# Substitutions in a minibinder against a PRC-barrel protein

The target is a PRC-barrel domain-containing protein from Clostridium perfringens.

Target sequence: MDNLFTIYKTDDDFEKSIKEELNNIKLELNSDIKFKLEKDHCPAVSGELAGQVIHILNSDPVGAFINLCELGAIAYNVIKFLKSKNKEYRISKKLCKALALFKLKNENKESTEGCNLDKAIVYGPMKIDNINGIISMEDFAIVNDATGEIGYLIAYAFQKGEKRTRTIWNLINTKGEIIVSWTTQTLTENLPEFFKNN

Starting binder: MILESNEYEIENNGKKAKITVALLENDDPEDDDEDLILMIRLEYKGKSYILPVLLVPKDDDYTVKEKLDGVFNYYLDKIKKALSILD

Computed backbone of the complex, before any changes:
Amino acid sequence: MDNLFTIYKTDDDFEKSIKEELNNIKLELNSDIKFKLEKDHCPAVSGELAGQVIHILNSDPVGAFINLCELGAIAYNVIKFLKSKNKEYRISKKLCKALALFKLKNENKESTEGCNLDKAIVYGPMKIDNINGIISMEDFAIVNDATGEIGYLIAYAFQKGEKRTRTIWNLINTKGEIIVSWTTQTLTENLPEFFKNN
Amino acid sequence: MILESNEYEIENNGKKAKITVALLENDDPEDDDEDLILMIRLEYKGKSYILPVLLVPKDDDYTVKEKLDGVFNYYLDKIKKALSILD
Repeated sequence: MDNLFTIYKTDDDFEKSIKEELNNIKLELNSDIKFKLEKDHCPAVSGELAGQVIHILNSDPVGAFINLCELGAIAYNVIKFLKSKNKEYRISKKLCKALALFKLKNENKESTEGCNLDKAIVYGPMKIDNINGIISMEDFAIVNDATGEIGYLIAYAFQKGEKRTRTIWNLINTKGEIIVSWTTQTLTENLPEFFKNN
Repeated sequence: MILESNEYEIENNGKKAKITVALLENDDPEDDDEDLILMIRLEYKGKSYILPVLLVPKDDDYTVKEKLDGVFNYYLDKIKKALSILD
């Protein structure tokens, strides 16, 4: 399935806003990127919001990473809208991936310098709980203090040259807020043998 | 989803901590992935911290236990240094 996330339509103003944002992305990229907007199937009997599913058919493999970043911006605005309409909102795993892409584009640009973006690998989202912080084992410093709330851990890994993997991590709570983001770099030559035989 | 985990107890300069190394399934159905995700958690004085997570081959000659122990031993010195900055 080619869709990145499901969007529940809540009113006509939301649908208009999404269509406008998609059209603006298409114009800015000056590409033949195709969008498909489909009404989602309501997942609950109790009157959950009906949504429209956005399907991205990317006909330009060189621009795939750029398209994912722009789709992440759409997802960020969708998450903000859903949160404003529903205090009980809980982010889906697919939207966690899109939100992490948004973060990558806007806040982690230096971390992707010199990386092969065509071969980025996505890991997660993985549900974790009881987190009070992240400690960098490269700098031995607390990256951020966090509460012990349940969240999703998601990473984008990029190969930098032949000997390095750079990984950009995001911890995202169930309400779709990025609690903390950090970057790690691993030198292949220093790994145990079982990592090297991959 | 956590597939397997091991707990370790360490002491460094009078500080005692519990270390959990967990092997996580990558549950993205669109990812034809051969790798598993490792998470290292450090617990000290009722607080929990995540340390760098590693990629581990899913399909190799090592058992899950060997991978968990290997990761713990590989990072032990860095885990002790991380513990040293807490308080």

All complexes here are computer models, and all binding outcomes are predictions rather than measurements.

## Round 1

Q: The starting binder is the first reference. Its loop residue Glu34 has no steady target contact, while helical Tyr74 rests on target Asn190, Leu191 and Pro192. Would you predict stronger or weaker binding with p.Glu34Ala/p.Tyr74Ser?

A: Neither; it is comparable, so the reference stays. Ser74 keeps only Pro192, but Ala34 meets target Tyr123 and binder Leu54 gains target Leu187, perhaps offsetting the lost ring.

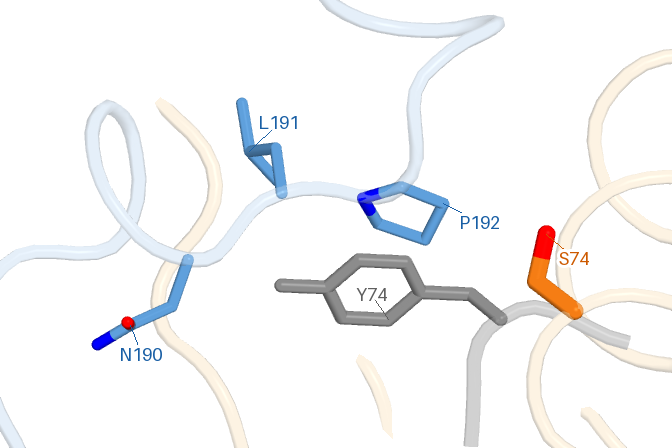
The p.Tyr74Ser site by target Asn190, Leu191 and Pro192, with the old side chain gray, the new orange and the target blue. The close-ups each come from a single predicted structure, whose polar contacts are dashed; the text counts only contacts that most of the models share.

## Round 2

Q: On the binder's helix, Ala82 touches target Ile135, and Ile85 touches target Phe140 and Ala141. Is p.Ala82Ile/p.Ile85Phe predicted to bind more tightly than the reference?

A: No, far less tightly. No reliable complex emerges. Both side chains grow, which may crowd this hydrophobic patch.

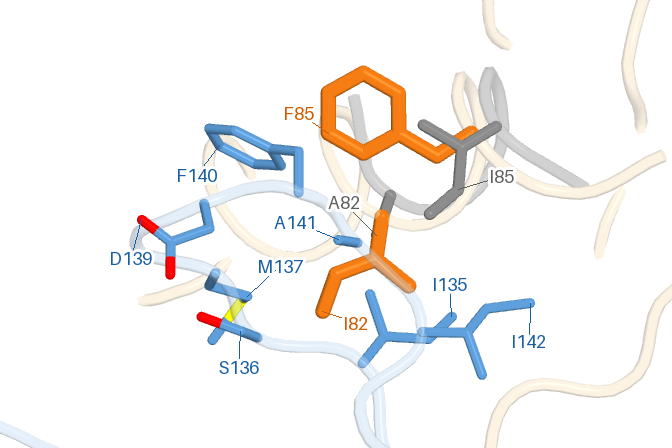
The p.Ala82Ile/p.Ile85Phe variant overlaid near target Ile135, Phe140 and Ala141.

## Round 3

Q: Tyr49, in the binder's fourth strand, lies against target Asn132, Gly133 and Ile135; Ile85 meets target Phe140 and Ala141. Does p.Tyr49Phe/p.Ile85Val improve predicted binding?

A: No, it is a large regression, with no dependable pose. Only a hydroxyl and a methylene are lost, suggesting that at least one site needs a close fit.

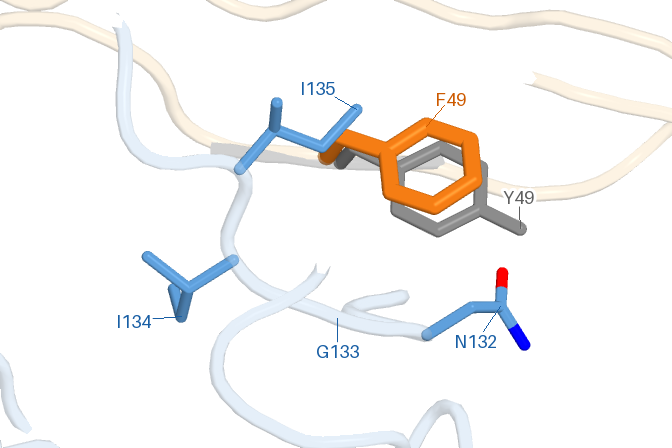
The p.Tyr49Phe substitution overlaid near target Asn132 to Ile135.

## Round 4

Q: In the binder's strands, Arg41 hydrogen-bonds to the backbone of target Asp129 and Asn130, and Pro57 touches target Phe195. Should p.Arg41Leu/p.Pro57Ala be expected to bind worse than the reference?

A: No, about the same. Leu41 grazes target Ile131 and Ala57 has no steady partner. Binder Asn26 and Asp35 also lose hydrogen bonds to target Val122 and Tyr123. These bonds seem dispensable, possibly because water can replace them.

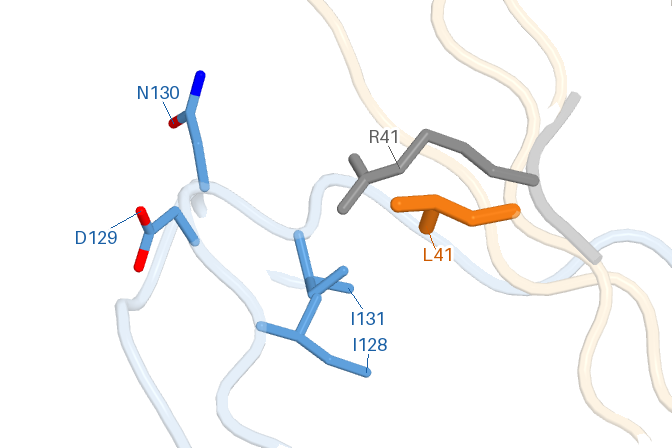
The p.Arg41Leu site beside target Ile128 to Ile131.

## Round 5

Q: Binder Tyr49 covers target Asn132, Gly133 and Ile135, and helical Tyr75 touches target Met137. Would you expect p.Tyr49Val/p.Tyr75Val to bind more strongly or more weakly?

A: Much more weakly, and its placement is uncertain. Valine probably cannot cover the same surface as these rings, though their separate contributions are unknown.

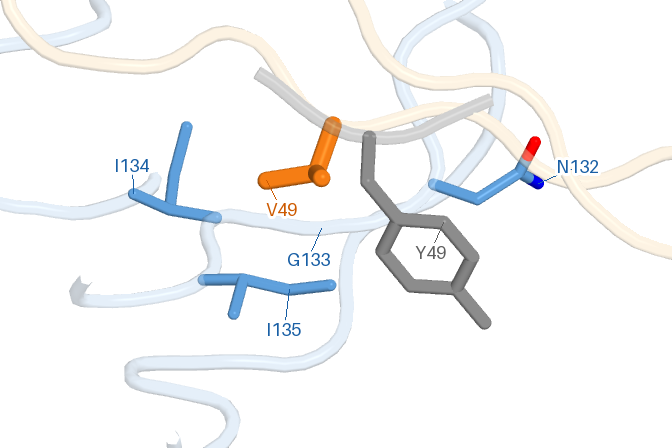
The p.Tyr49Val substitution overlaid near target Asn132 to Ile135.

## Round 6

Q: The binder's fourth strand sets Lys47 against target Asn132, and Tyr49 against target Asn132, Gly133 and Ile135. Does p.Lys47Tyr/p.Tyr49Thr tighten predicted binding?

A: No, it loosens it greatly, leaving no trustworthy pose. Threonine suits strands but is small and polar, and a ring two positions away apparently cannot compensate.

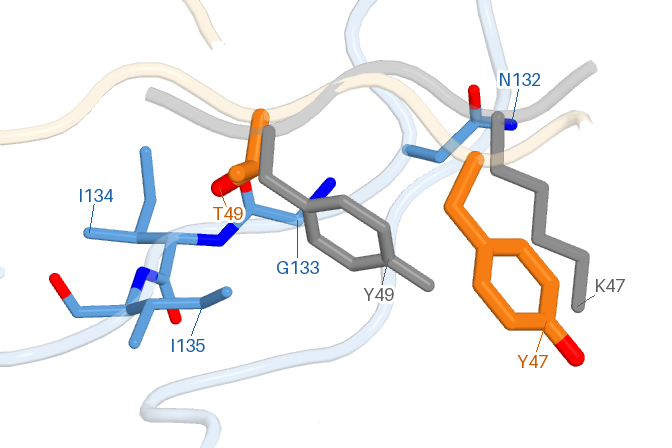
The p.Lys47Tyr/p.Tyr49Thr variant overlaid near target Asn132 to Ile135.

## Round 7

Q: At those same binder positions, facing target Asn132, Gly133 and Ile135, is p.Lys47Tyr/p.Tyr49Phe a predicted improvement?

A: No, a large regression, again without a reliable complex. A ring at 49 is not enough here. The hydroxyl may matter, or Tyr47 may itself be harmful; Tyr49 is never changed alone.

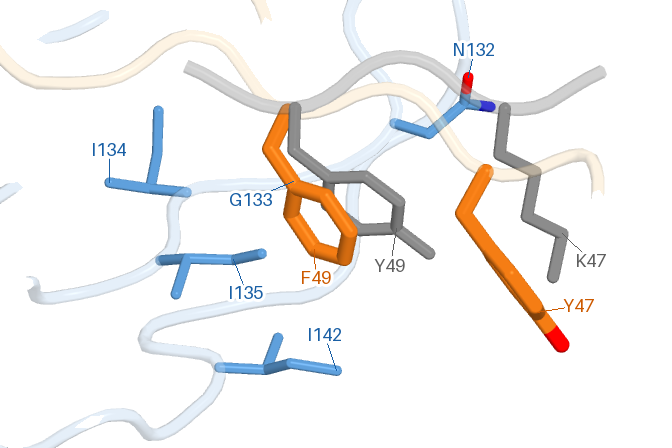
The p.Lys47Tyr/p.Tyr49Phe variant overlaid near target Asn132 to Ile135 and Ile142.

## Round 8

Q: Binder Val53, in the fourth strand, touches target Trp169, and Ile85 touches target Phe140 and Ala141. Should p.Val53Glu/p.Ile85Trp bind worse in the model?

A: Yes, far worse, with no clear docking position. Burying a carboxylate against tryptophan is likely costly, and the bulk at 85 may add strain.

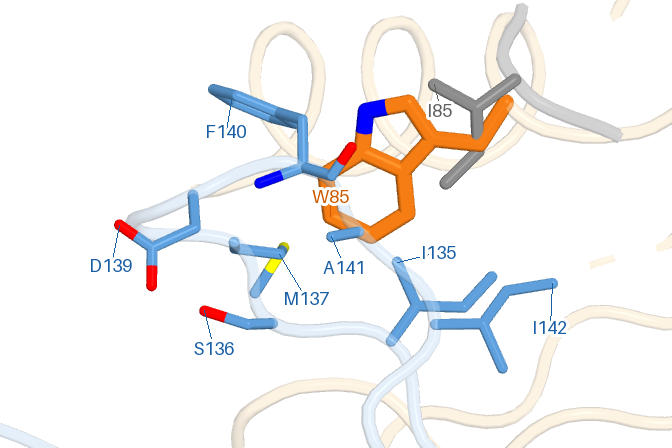
The p.Ile85Trp substitution overlaid near target Ile135, Phe140 and Ala141.

## Round 9

Q: Binder Glu25, in a loop, has no steady target contact, and helical Glu66 just brushes target Phe194. Does p.Glu25Gln/p.Glu66Lys make a stronger or weaker predicted binder?

A: Neither. The new residues make no lasting contact, so their charge probably matters little. Binder Asn26 and Ile37 lose target Val122 and Tyr123, respectively, at no evident cost.

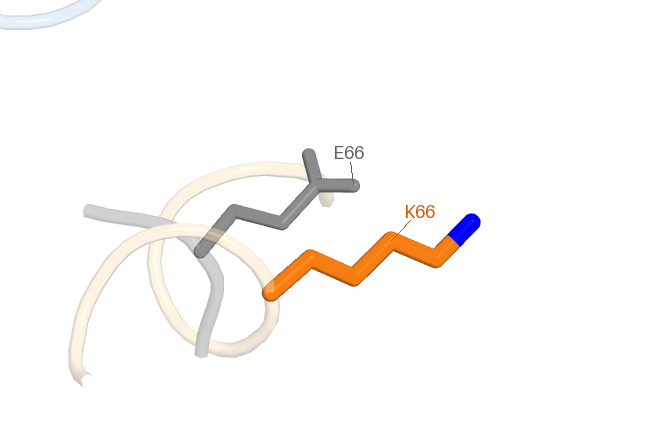
The p.Glu66Lys site, with no target residue close enough to draw.

## Round 10

Q: Binder Leu55, in the fourth strand, rests on target Tyr123, while helical Ile79 grazes target Met137. Is p.Leu55Tyr/p.Ile79Lys expected to bind more tightly?

A: No, much less tightly, and it cannot be placed reliably. Lysine could disturb the binder's own hydrophobic packing, but this pair alone cannot assign the cause.

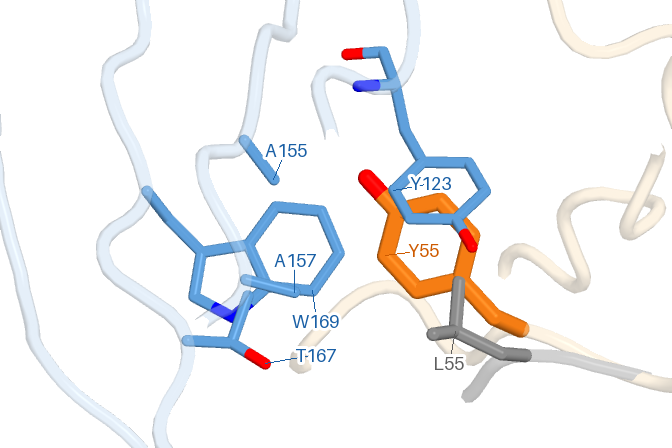
The p.Leu55Tyr substitution overlaid near target Tyr123, Thr167 and Trp169.

## Round 11

Q: Binder Glu30, in a loop, lacks a steady partner; Asp35, in the third strand, touches and hydrogen-bonds to target Tyr123. Does p.Glu30Trp/p.Asp35Val improve modelled binding?

A: No; it is neither better nor worse. Trp30 leans on target Lys97 and Val35 still meets Tyr123. Nonpolar contact may make up for the hydrogen bond.

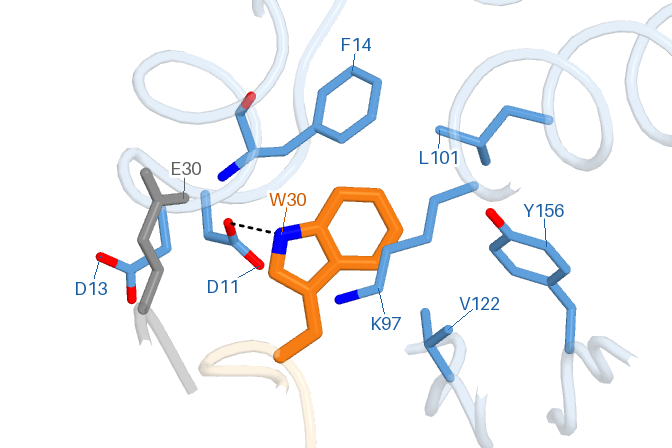
The p.Glu30Trp site near target Phe14, Lys97 and Leu101, with the old binder overlaid on the new pose.

## Round 12

Q: Binder Leu55 and Pro57 touch target Tyr123 and Phe195, respectively. Should we expect p.Leu55Tyr/p.Pro57Glu to bind worse?

A: No, about the same. Tyr55 keeps Tyr123, Glu57 has no steady contact, and binder Asp35 and Asn26 lose target Tyr123 and Val122. Since tyrosine can fit at 55, Lys79 becomes the likelier problem in round 10.

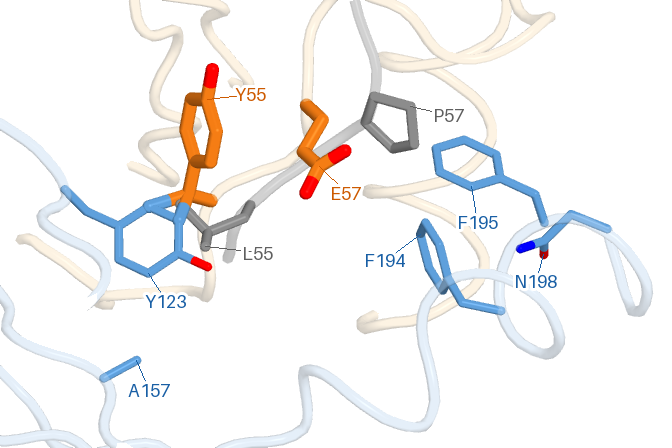
The p.Leu55Tyr/p.Pro57Glu sites near target Tyr123, Phe194 and Phe195.

## Round 13

Q: Binder Leu54, in the fourth strand, skims target Thr186, and loop residue Tyr62 touches target Phe194. Would you predict p.Leu54Ser/p.Tyr62Ile to be stronger or weaker?

A: Neither; it matches the reference. Ser54 meets target Leu187, and Ile62 shifts to target Phe195 and Lys196. This region seems to accept alternative packing.

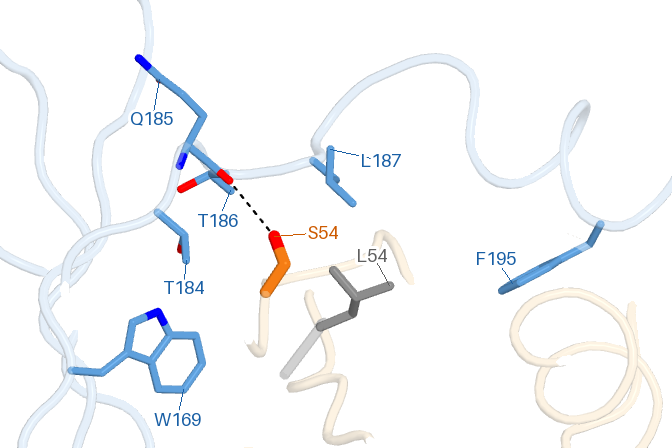
The p.Leu54Ser site near target Trp169, Thr186 and Leu187.

## Round 14

Q: The binder's helix places Tyr75 on target Met137, and Ile85 on target Phe140 and Ala141. Is predicted binding tighter with p.Tyr75Val/p.Ile85Lys?

A: No, it is weaker. Val75 loses its contact, and Lys85 only skims target Asp139, Phe140 and Ala141. Binder Lys78 and Leu86 also lose target Met137 and Ile135, suggesting a loosened helix. The milder decline than in round 5, which shares Val75, points to Tyr49 mattering there.

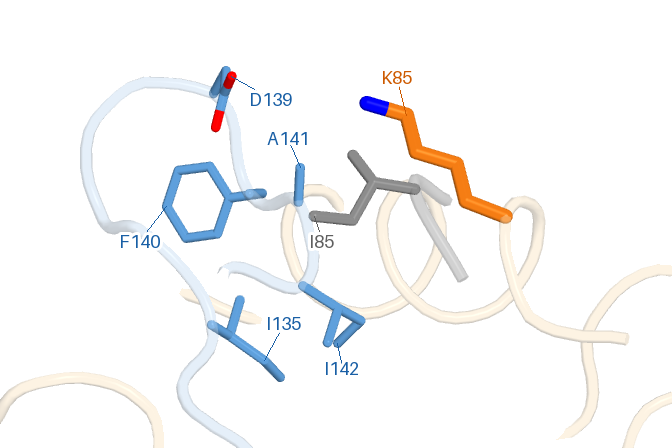
The p.Ile85Lys site beside target Asp139, Phe140 and Ala141.

## Round 15

Q: Neither the binder's terminal Met1 nor its helical Leu68 steadily touches the target. Does p.Met1Gly/p.Leu68Met improve predicted binding?

A: Yes, and it becomes the reference. Neither new residue makes steady contact, so the cause is unclear. Elsewhere, binder Asp33 gains target Tyr123 and Leu55 gains target Trp169, while Asn26 loses its bond to target Val122. A subtle shift within the binder might be responsible.

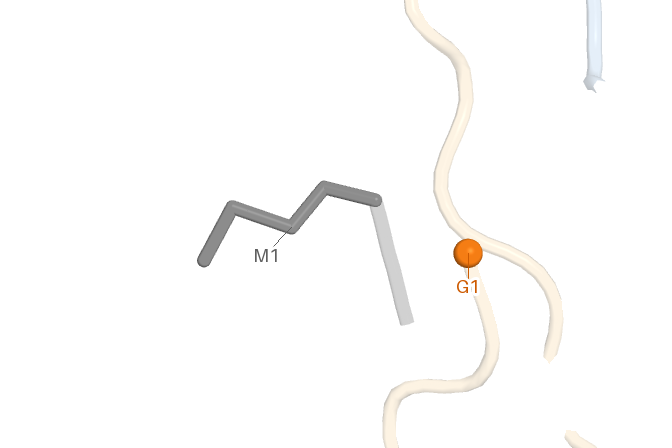
The p.Met1Gly site, with no target residue close enough to draw.

## Round 16

Q: Binder loop residue Asp27 forms a salt bridge with target Lys93, and touches and backbone-bonds to target Pro125. Leu55 now meets target Tyr123, Thr167 and Trp169. Should p.Asp27Glu/p.Leu55Ile be expected to bind worse?

A: No, better, and it becomes the reference. Glu27 keeps both bonds and also lies along Lys93. Ile55 exchanges Thr167 for target Arg164. Binder Tyr62 and Lys67 gain target Phe194, which Tyr74 leaves while bonding to the backbone of target Asn190; Ala82 loses target Ile135. Glutamate's reach or isoleucine's preference for strands may help, but neither is tested alone.

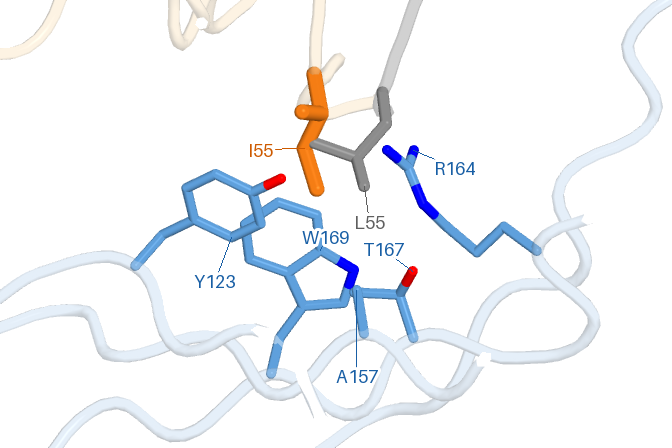
The p.Leu55Ile site among target Tyr123, Arg164, Thr167 and Trp169.

## Round 17

Q: In the binder's strands, Ile37 touches target Tyr123 and Met126, and Leu51 touches target Ile135 and Met137. Is p.Ile37Lys/p.Leu51Asn predicted to be stronger or weaker?

A: Far weaker, with no credible pose. Both substitutions put polar groups against largely nonpolar surfaces, probably shedding water without gaining bonds.

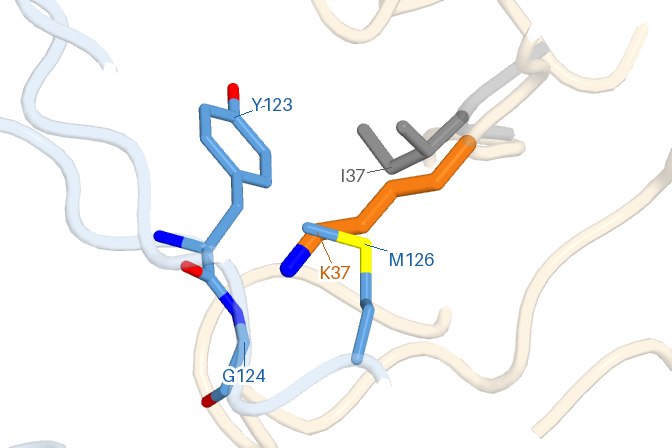
The p.Ile37Lys substitution overlaid near target Tyr123, Gly124 and Met126.

## Round 18

Q: Binder loop residue Asp31 forms a salt bridge with target Lys97, and helical Lys67 lies on target Phe194 and Phe195. Does p.Asp31Thr/p.Lys67Ile bind more tightly in the model?

A: No, just as tightly, so the reference stays. Thr31 has no steady partner. Ile67, with binder Val56 and Asp59, meets target Leu191, while contacts around Phe194 and Phe195 reshuffle. The gains and losses may cancel.

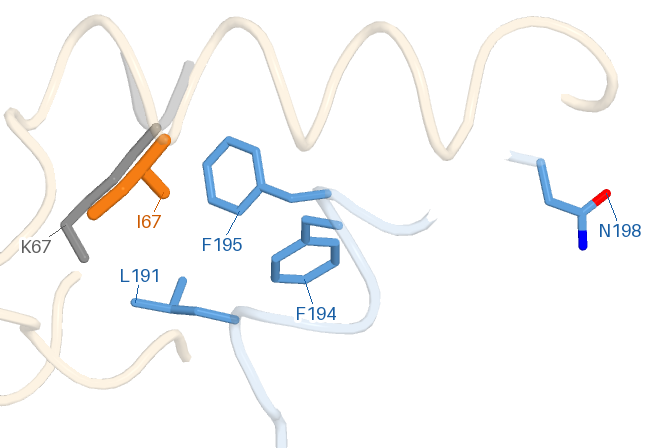
The p.Lys67Ile site near target Leu191, Phe194 and Phe195.

## The final design and what the target favors

The best design carries p.Met1Gly/p.Asp27Glu/p.Leu55Ile/p.Leu68Met. Its interface is confidently modelled, and its predicted binding is far better than the starting binder's.

Final binder: GILESNEYEIENNGKKAKITVALLENEDPEDDDEDLILMIRLEYKGKSYILPVLIVPKDDDYTVKEKMDGVFNYYLDKIKKALSILD

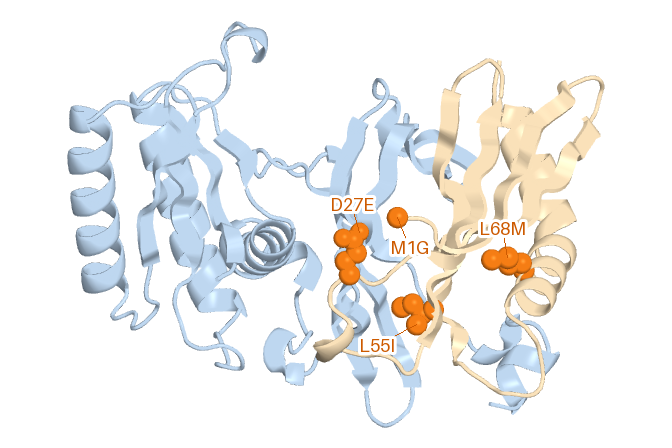
The final complex, with the target pale blue, the binder pale orange and changed side chains as orange spheres.

The predictions favor a binder strand that pairs, through Ser48 and Ile50, with the backbone of target Asn132, Gly133 and Ile135, with tyrosine kept at 49. They favor nonpolar binder side chains alongside it: Ile37 on target Tyr123 and Met126, Leu51 on target Ile135 and Met137, and Val53 and Ile55 on target Trp169. On the helix, they favor keeping Tyr75, a hydrophobic residue at 79, a small one at 82, and Ile85 against target Phe140 and Ala141.

Acidic binder residues at 27 and 28 complement target Lys93 and Lys97, while the binder's loops and its contacts near target Phe194 and Phe195 tolerate more variety. The predictions discourage polar groups in the hydrophobic patches, crowding at 82 and 85, and replacing Tyr49. Because every substitution has a partner, these preferences for single positions remain inferences.